Designing a minibinder against a CDGP domain-containing protein

A tyrosine sits on a strand of the target, a CDGP domain-containing protein, with a cysteine and a glutamate nearby and loops bearing isoleucines and arginines around it. This mixed surface is the site for a helical minibinder of 83 residues. All structures and outcomes described here are computed, and none has been measured experimentally.

Target sequence: MVSRRLKAALAAVAMTAAGALATAPTASADEIAGCKTELWILWGSNTRTLCDTPRRADGSWTRYREFWSPSYYKSFTCTTYGGRYYASTSCDGGYVVPRRSKGIEVYPVTDATVLHDEPGWLG

Starting binder: SLLEGYSPEQKQAILDMLGRIFARRVLEELPPDEESEEAIDERIEALVARYAGNLSPEERETLKRLIRKYAREILRERAAARQ

A model of the two together, with the target as the first chain:
């Protein structure tokens, strides 16, 4: 009785809010079962993606780990240096820098060997 | 070895997962105007050679086929989203 009326009202509001949150940009990286993508904040724009296989009989699994940087627009910038005889100008930017992988590792892992800053089994 | 200790069904599921991952990497590293079949195939060969050396020749060919399949699916989805 009361819970049905509350569920209906909350469900309508929750569906709208959940629908908006479910369309967030990070959802595409999470579409692959067993994967998780997080910002790796220590050095700025780095990002970490982890993907896990099913567990083996002994409880171990294989983990894919990639550190990468998202694409961005690199602003056009010029720097002028004075030389003994005349100035030198160097310009760069004004284009989109594509996504860059900084490294991929694929390695066996167990609950005992998972790093402290990584989640457990993602499956 | 990447697939040691898995059943045949699990090995197929892992190859499918890797195919989906690498398909995204192939397309994200190509310029938008250079997504030809030849450019995609060249990138696929490079990624598989670098990261899938521990697979058998048959498993590597299966992985390449899956990468190409999912790359085409992603391109179709992107084209539809522009509508």

Each variant is built from and compared with the parent sequence, the best design so far. Mutations always refer to the binder.

The first variant, R25Q, replaces an arginine in helix 1 that forms a salt bridge with target E66. Predicted binding is about the same, and the parent sequence stays. The glutamine hydrogen bonds to target Y64, which binder F22 now also touches, perhaps offsetting the lost charge pair.

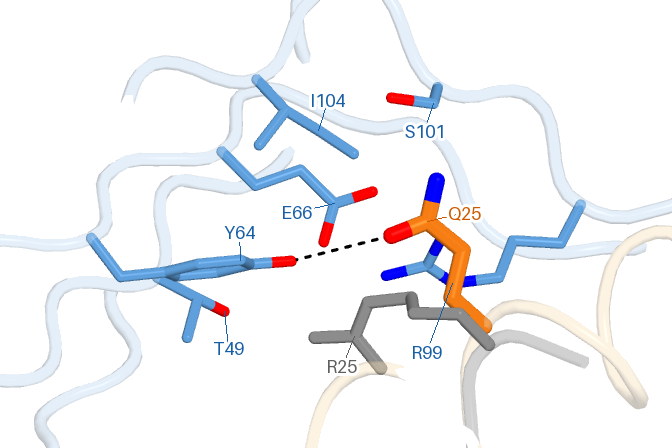
R25Q, with the old side chain in gray, the new one in orange and target residues, including Y64 and E66, in blue. Dashes in these pictures mark polar contacts in a single prediction; some don't hold up in repeat predictions, and the text doesn't count them.

L47I alters a helix 2 leucine that makes no lasting contact with the target. Affinity is expected to be unchanged, and the mutation is set aside. The isoleucine likewise stays out of the interface.

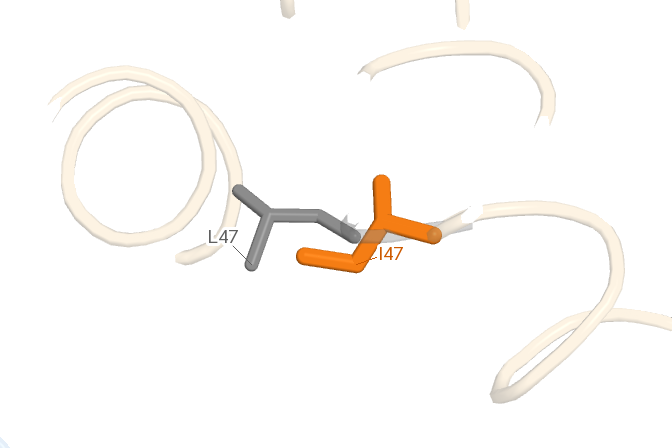
L47I, with no target residue close enough to show.

I21L changes a helix 1 isoleucine that rests against target C51 and Y64. This variant is predicted to bind far more tightly and becomes the parent sequence. The leucine touches only C51, while binder M17 gains a contact with target G34. These contacts hardly explain so large a gain. Leucine, lacking isoleucine's branch next to the backbone, generally suits helices better and may let this one seat more comfortably.

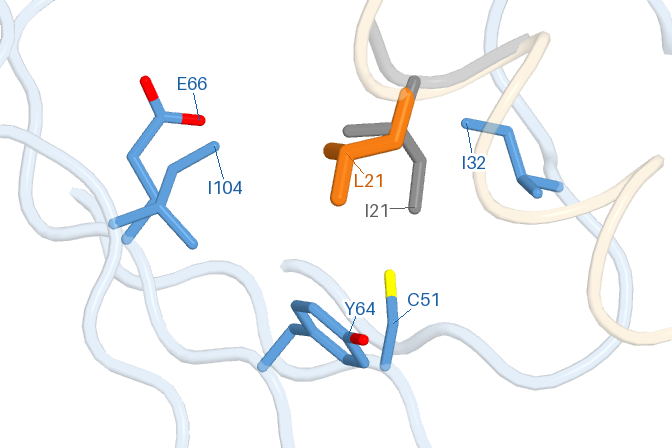
I21L near target C51 and Y64, with the old binder superimposed on the new pose.

Q10Y/R25A/R82Y changes three residues. In the parent, Q10 in helix 1 touches target P54, and R82 in helix 3 has no regular partner. Binder R25 now hydrogen bonds to target S101 and lies against I104, near the like charge of R99. The combination is predicted to destabilize the complex greatly and is dropped. No reliable binding arrangement emerges; stripping back position 25 may contribute, but the three effects cannot be separated.

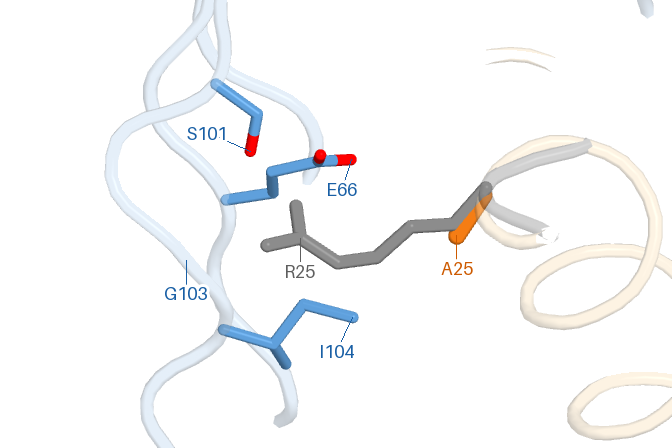
R25A near target S101 and I104, with the variant superimposed on the parent's pose.

R82Q changes only that noncontacting arginine in helix 3. It is predicted to leave binding much as it was and is not kept. Glutamine finds no partner either.

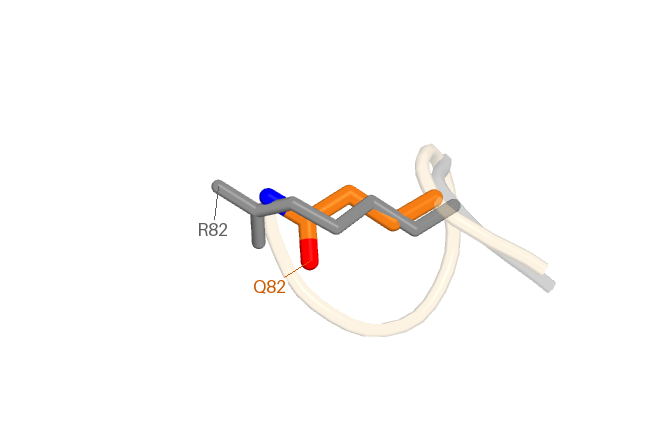
R82Q, with the old binder superimposed on the new pose and no target residue nearby.

R25W puts a large aromatic group in place of the arginine beside target R99, S101 and I104. The result is expected to be a much weaker binder, so arginine stays. Tryptophan spreads across target E66, R99, S101, G103 and I104, while binder Y51 gains a contact with G103 but loses its hydrogen bond to the I104 backbone. The bulky ring may disturb Y51, costing more than the added packing returns.

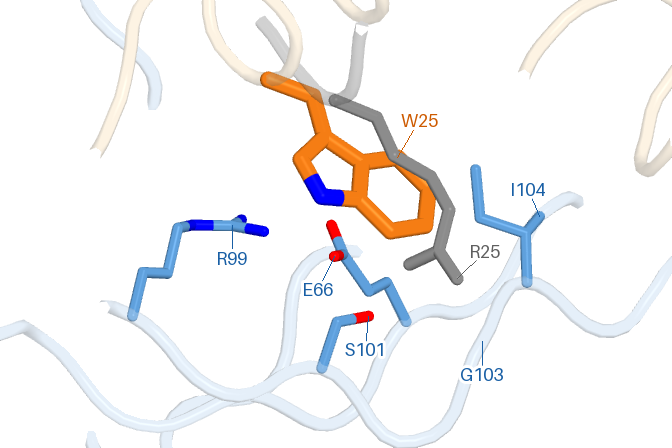
R25W among target E66, R99, S101, G103 and I104.

L18A/L21I/R25L alters three helix 1 residues, which touch target Y64, C51 and the S101 to I104 stretch, respectively. It is predicted to impair binding severely and is discarded. The binder cannot be placed with confidence. Reversing the favorable mutation at position 21 probably contributes, as may shortening L18.

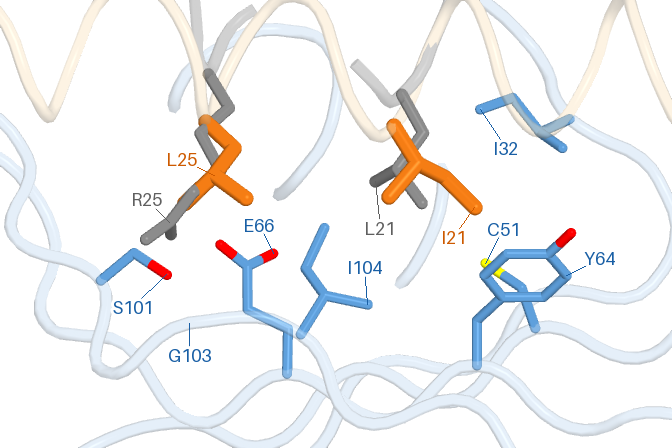
L21I and R25L near target C51, Y64, S101 and I104.

Y6D/M17N/R82E involves two interface residues and the noncontacting R82. Binder Y6, in a loop, hydrogen bonds to target T53 and the P54 backbone and leans on P54 and R56. Binder M17, in helix 1, nestles among target I32, G34, C35, C51 and D52. The mutations are expected to reduce affinity sharply and are not retained. No dependable pose is found, plausibly because short polar side chains cannot replace the packing of tyrosine and methionine.

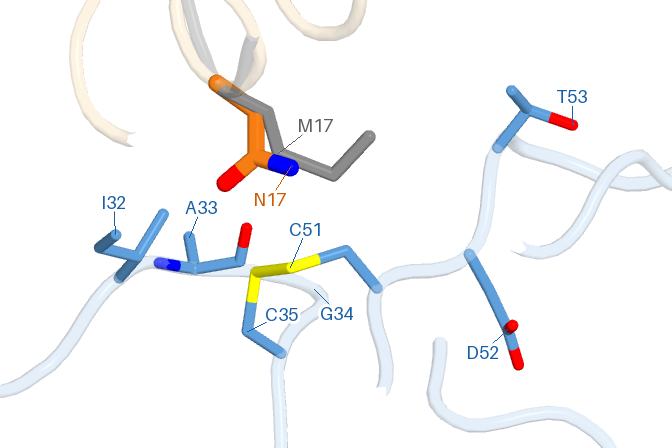
M17N near target I32, C35 and C51, with the variant superimposed on the parent's pose.

R78E reverses a charge in helix 3, at a position without persistent target contacts. The complex is predicted to be about as stable, and the parent stands. The glutamate only grazes target R4 and R5, apparently too lightly for the opposite charges to matter.

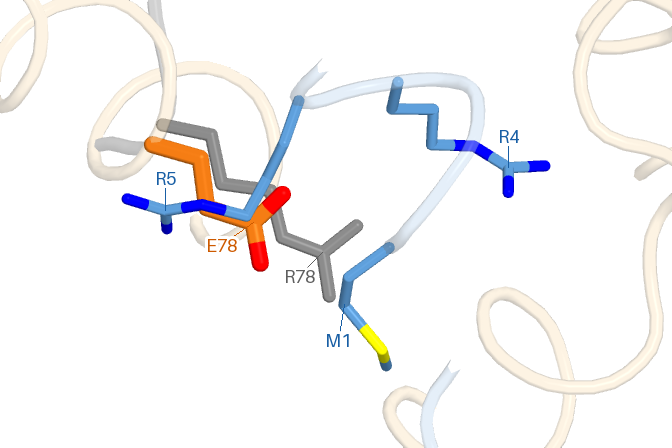
R78E near target M1, R4 and R5, with the old binder superimposed on the new pose.

I14T replaces a helix 1 isoleucine lying against target T53 and P54. It is predicted to improve binding and joins I21L in the parent sequence. Threonine keeps the T53 contact, and binder Y6 now packs against T53 too. The smaller side chain may leave the tyrosine room to settle.

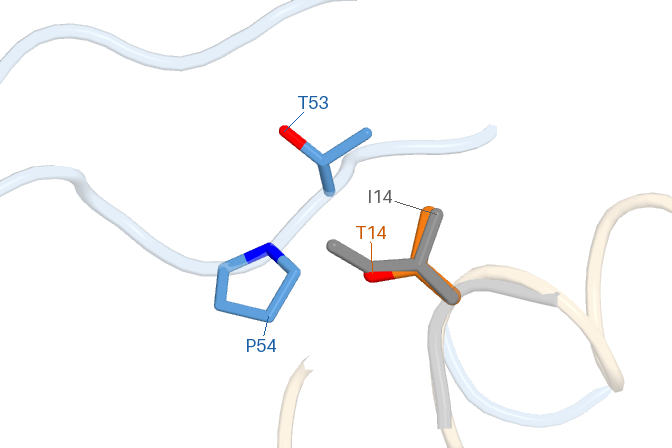
I14T beside target T53 and P54.

Next comes R25Q/E28D/G53P. In this parent, R25 merely brushes target E66, S101, G103 and I104. Binder E28, in a loop, forms a salt bridge with target R99 near the like charge of E66, and binder G53, in another loop, has no stable contact. The trio is predicted to stabilize the complex and is carried forward. Q25 hydrogen bonds to target S101 and touches I104, D28 keeps the glutamate's partners, and P53 remains outside the interface. Binder L21 and F22 also gain contacts with target Y64, and binder R24 pairs with E66. A closer fit of helix 1 may explain the gain, but no single mutation can be credited.

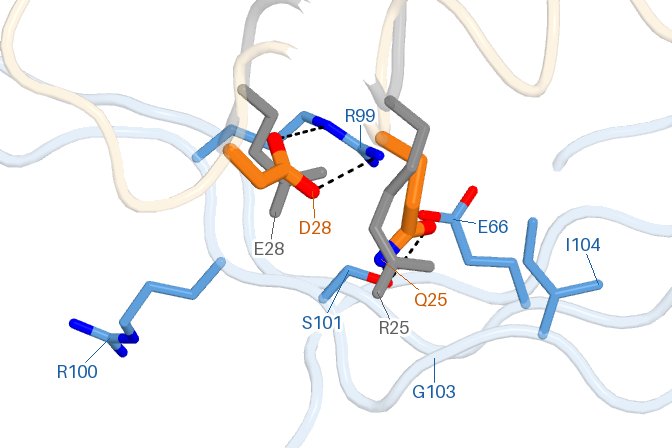
R25Q and E28D near target E66, R99, S101 and I104.

T14H/M17N/L18D changes the helix 1 face that meets target T53, the pocket around C35, and Y64. The variant is predicted to bind far more weakly and is abandoned. It yields no trustworthy pose. Burying polar or charged groups where methionine and leucine sat is a likely cost.

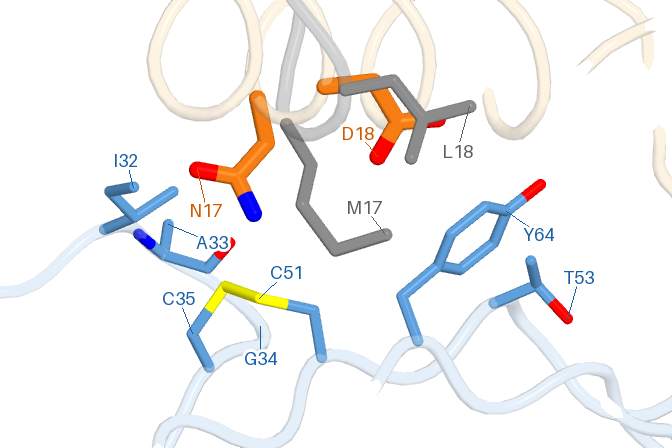
M17N and L18D near target C35, C51 and Y64, with the variant superimposed on the parent's pose.

L2E/L18F/Y51E replaces a loop leucine on target T62, the leucine on target Y64, and a helix 2 tyrosine that covers target I104 and V106 and hydrogen bonds to the I104 backbone. This is expected to be a far weaker binder, and the parent is retained. F18 still meets Y64, but both glutamates scarcely reach the target. Binder T14 also loses its contact with T53, and Q25 its hydrogen bond to S101. Lost hydrophobic packing is a plausible cause, though the larger F18 may share the blame.

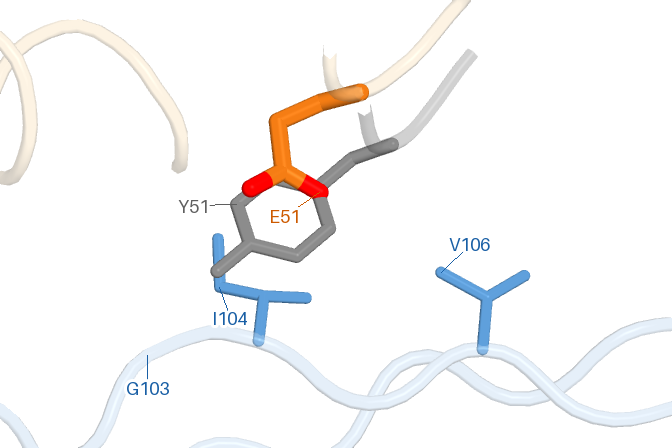
Y51E beside target G103, I104 and V106.

R20Q exchanges a helix 1 arginine resting on target I32. Little change in affinity is expected, and arginine stays. Glutamine makes the same contact, suggesting that the charge is dispensable.

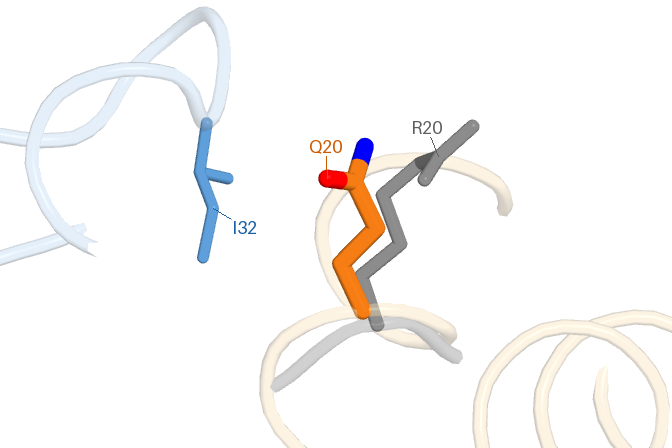
R20Q beside target I32.

E35R reverses the charge of a loop residue with no consistent target partner. It is predicted neither to improve nor to impair binding and is left out. The arginine also fails to engage the target.

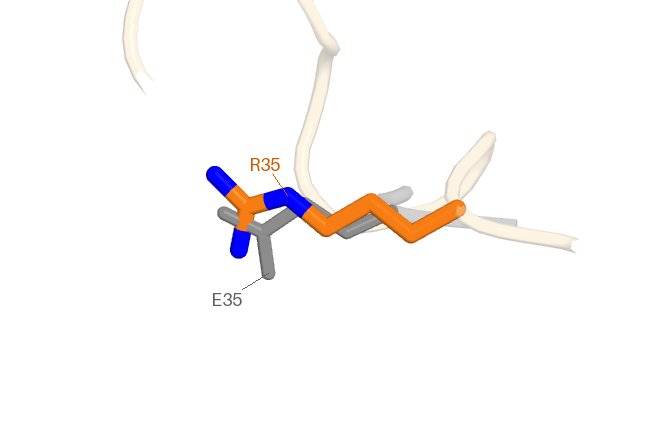
E35R, with no target residue within drawing distance.

Q25L replaces the glutamine that hydrogen bonds to target S101 and touches I104. The variant is predicted to bind about as tightly, leaving the parent in place. Leucine keeps only the I104 contact, so the hydrogen bond seems either minor or replaceable by nonpolar packing.

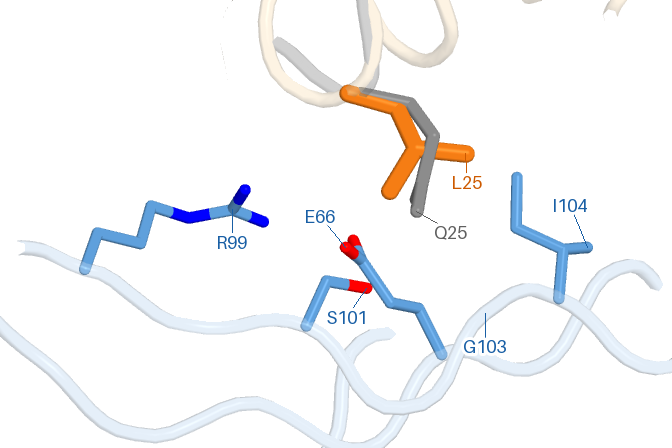
Q25L near target S101 and I104.

M17F substitutes a ring for the methionine among target I32, G34, C35, C51 and D52. The mutation is predicted to destabilize the complex severely and is rejected. Phenylalanine loses G34 and C35 and picks up target T53, the binder shifts, and its Q25 no longer hydrogen bonds to S101. The pocket appears to need a slender, flexible chain, since hydrophobicity alone does not suffice.

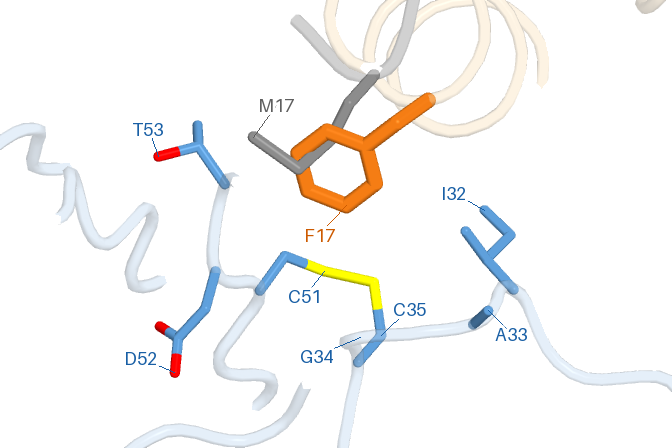
M17F among target I32, G34, C35, C51, D52 and T53.

D28V removes the aspartate that pairs with target R99 close to E66. Expected affinity is about the same, and the mutation is not adopted. Valine lies against target R99 and S101. Losing the salt bridge may be balanced by this packing and by relief of the repulsion from E66.

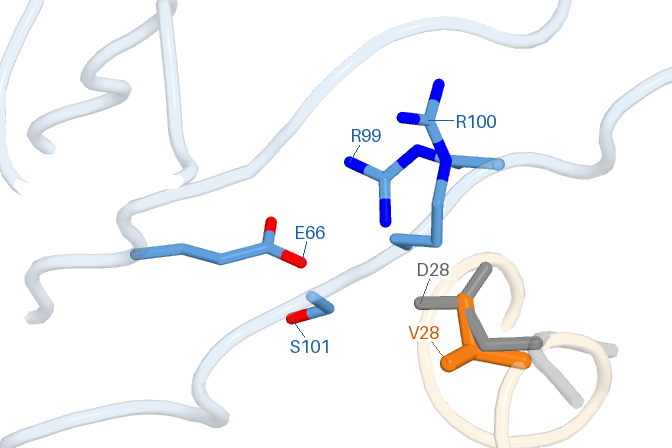
D28V near target E66, R99 and S101.

The best design overall carries I14T/I21L/R25Q/E28D/G53P. It is predicted to bind far more tightly than the starting binder, with a confidently modelled interface.

Final binder: SLLEGYSPEQKQATLDMLGRLFARQVLDELPPDEESEEAIDERIEALVARYAPNLSPEERETLKRLIRKYAREILRERAAARQ

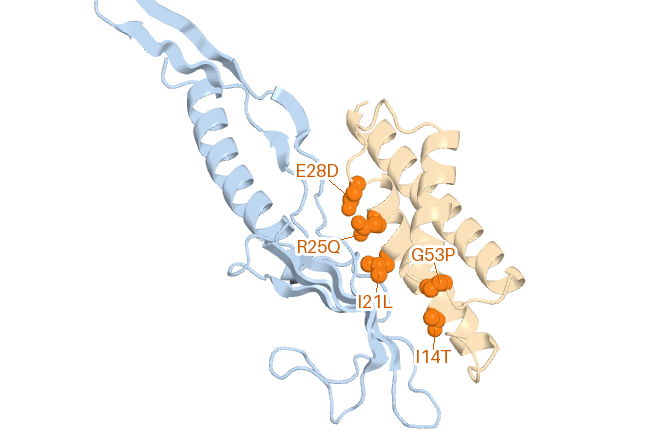
The final complex, with the target in pale blue, the binder in pale orange and side chains that differ from the start as orange spheres.

The predictions favor a binder that lays a largely nonpolar helix face across this site. Binder M17 fills the pocket by target I32, C35 and C51, while binder L18, L21 and F22 gather around target Y64. Leucine is strongly preferred to isoleucine at position 21, and threonine is preferred to isoleucine at 14. Binder Y6 and Y51 flank this core, each combining ring packing with a hydrogen bond to the target backbone, although neither was mutated alone.

Binder positions 20, 25 and 28 are more permissive, accepting arginine or glutamine, glutamine or leucine, and aspartate or valine, respectively. Single mutations away from the interface make little predicted difference. The predictions argue against phenylalanine at 17, tryptophan at 25, and combinations that put short polar or acidic side chains in place of the nonpolar core or its flanking tyrosines.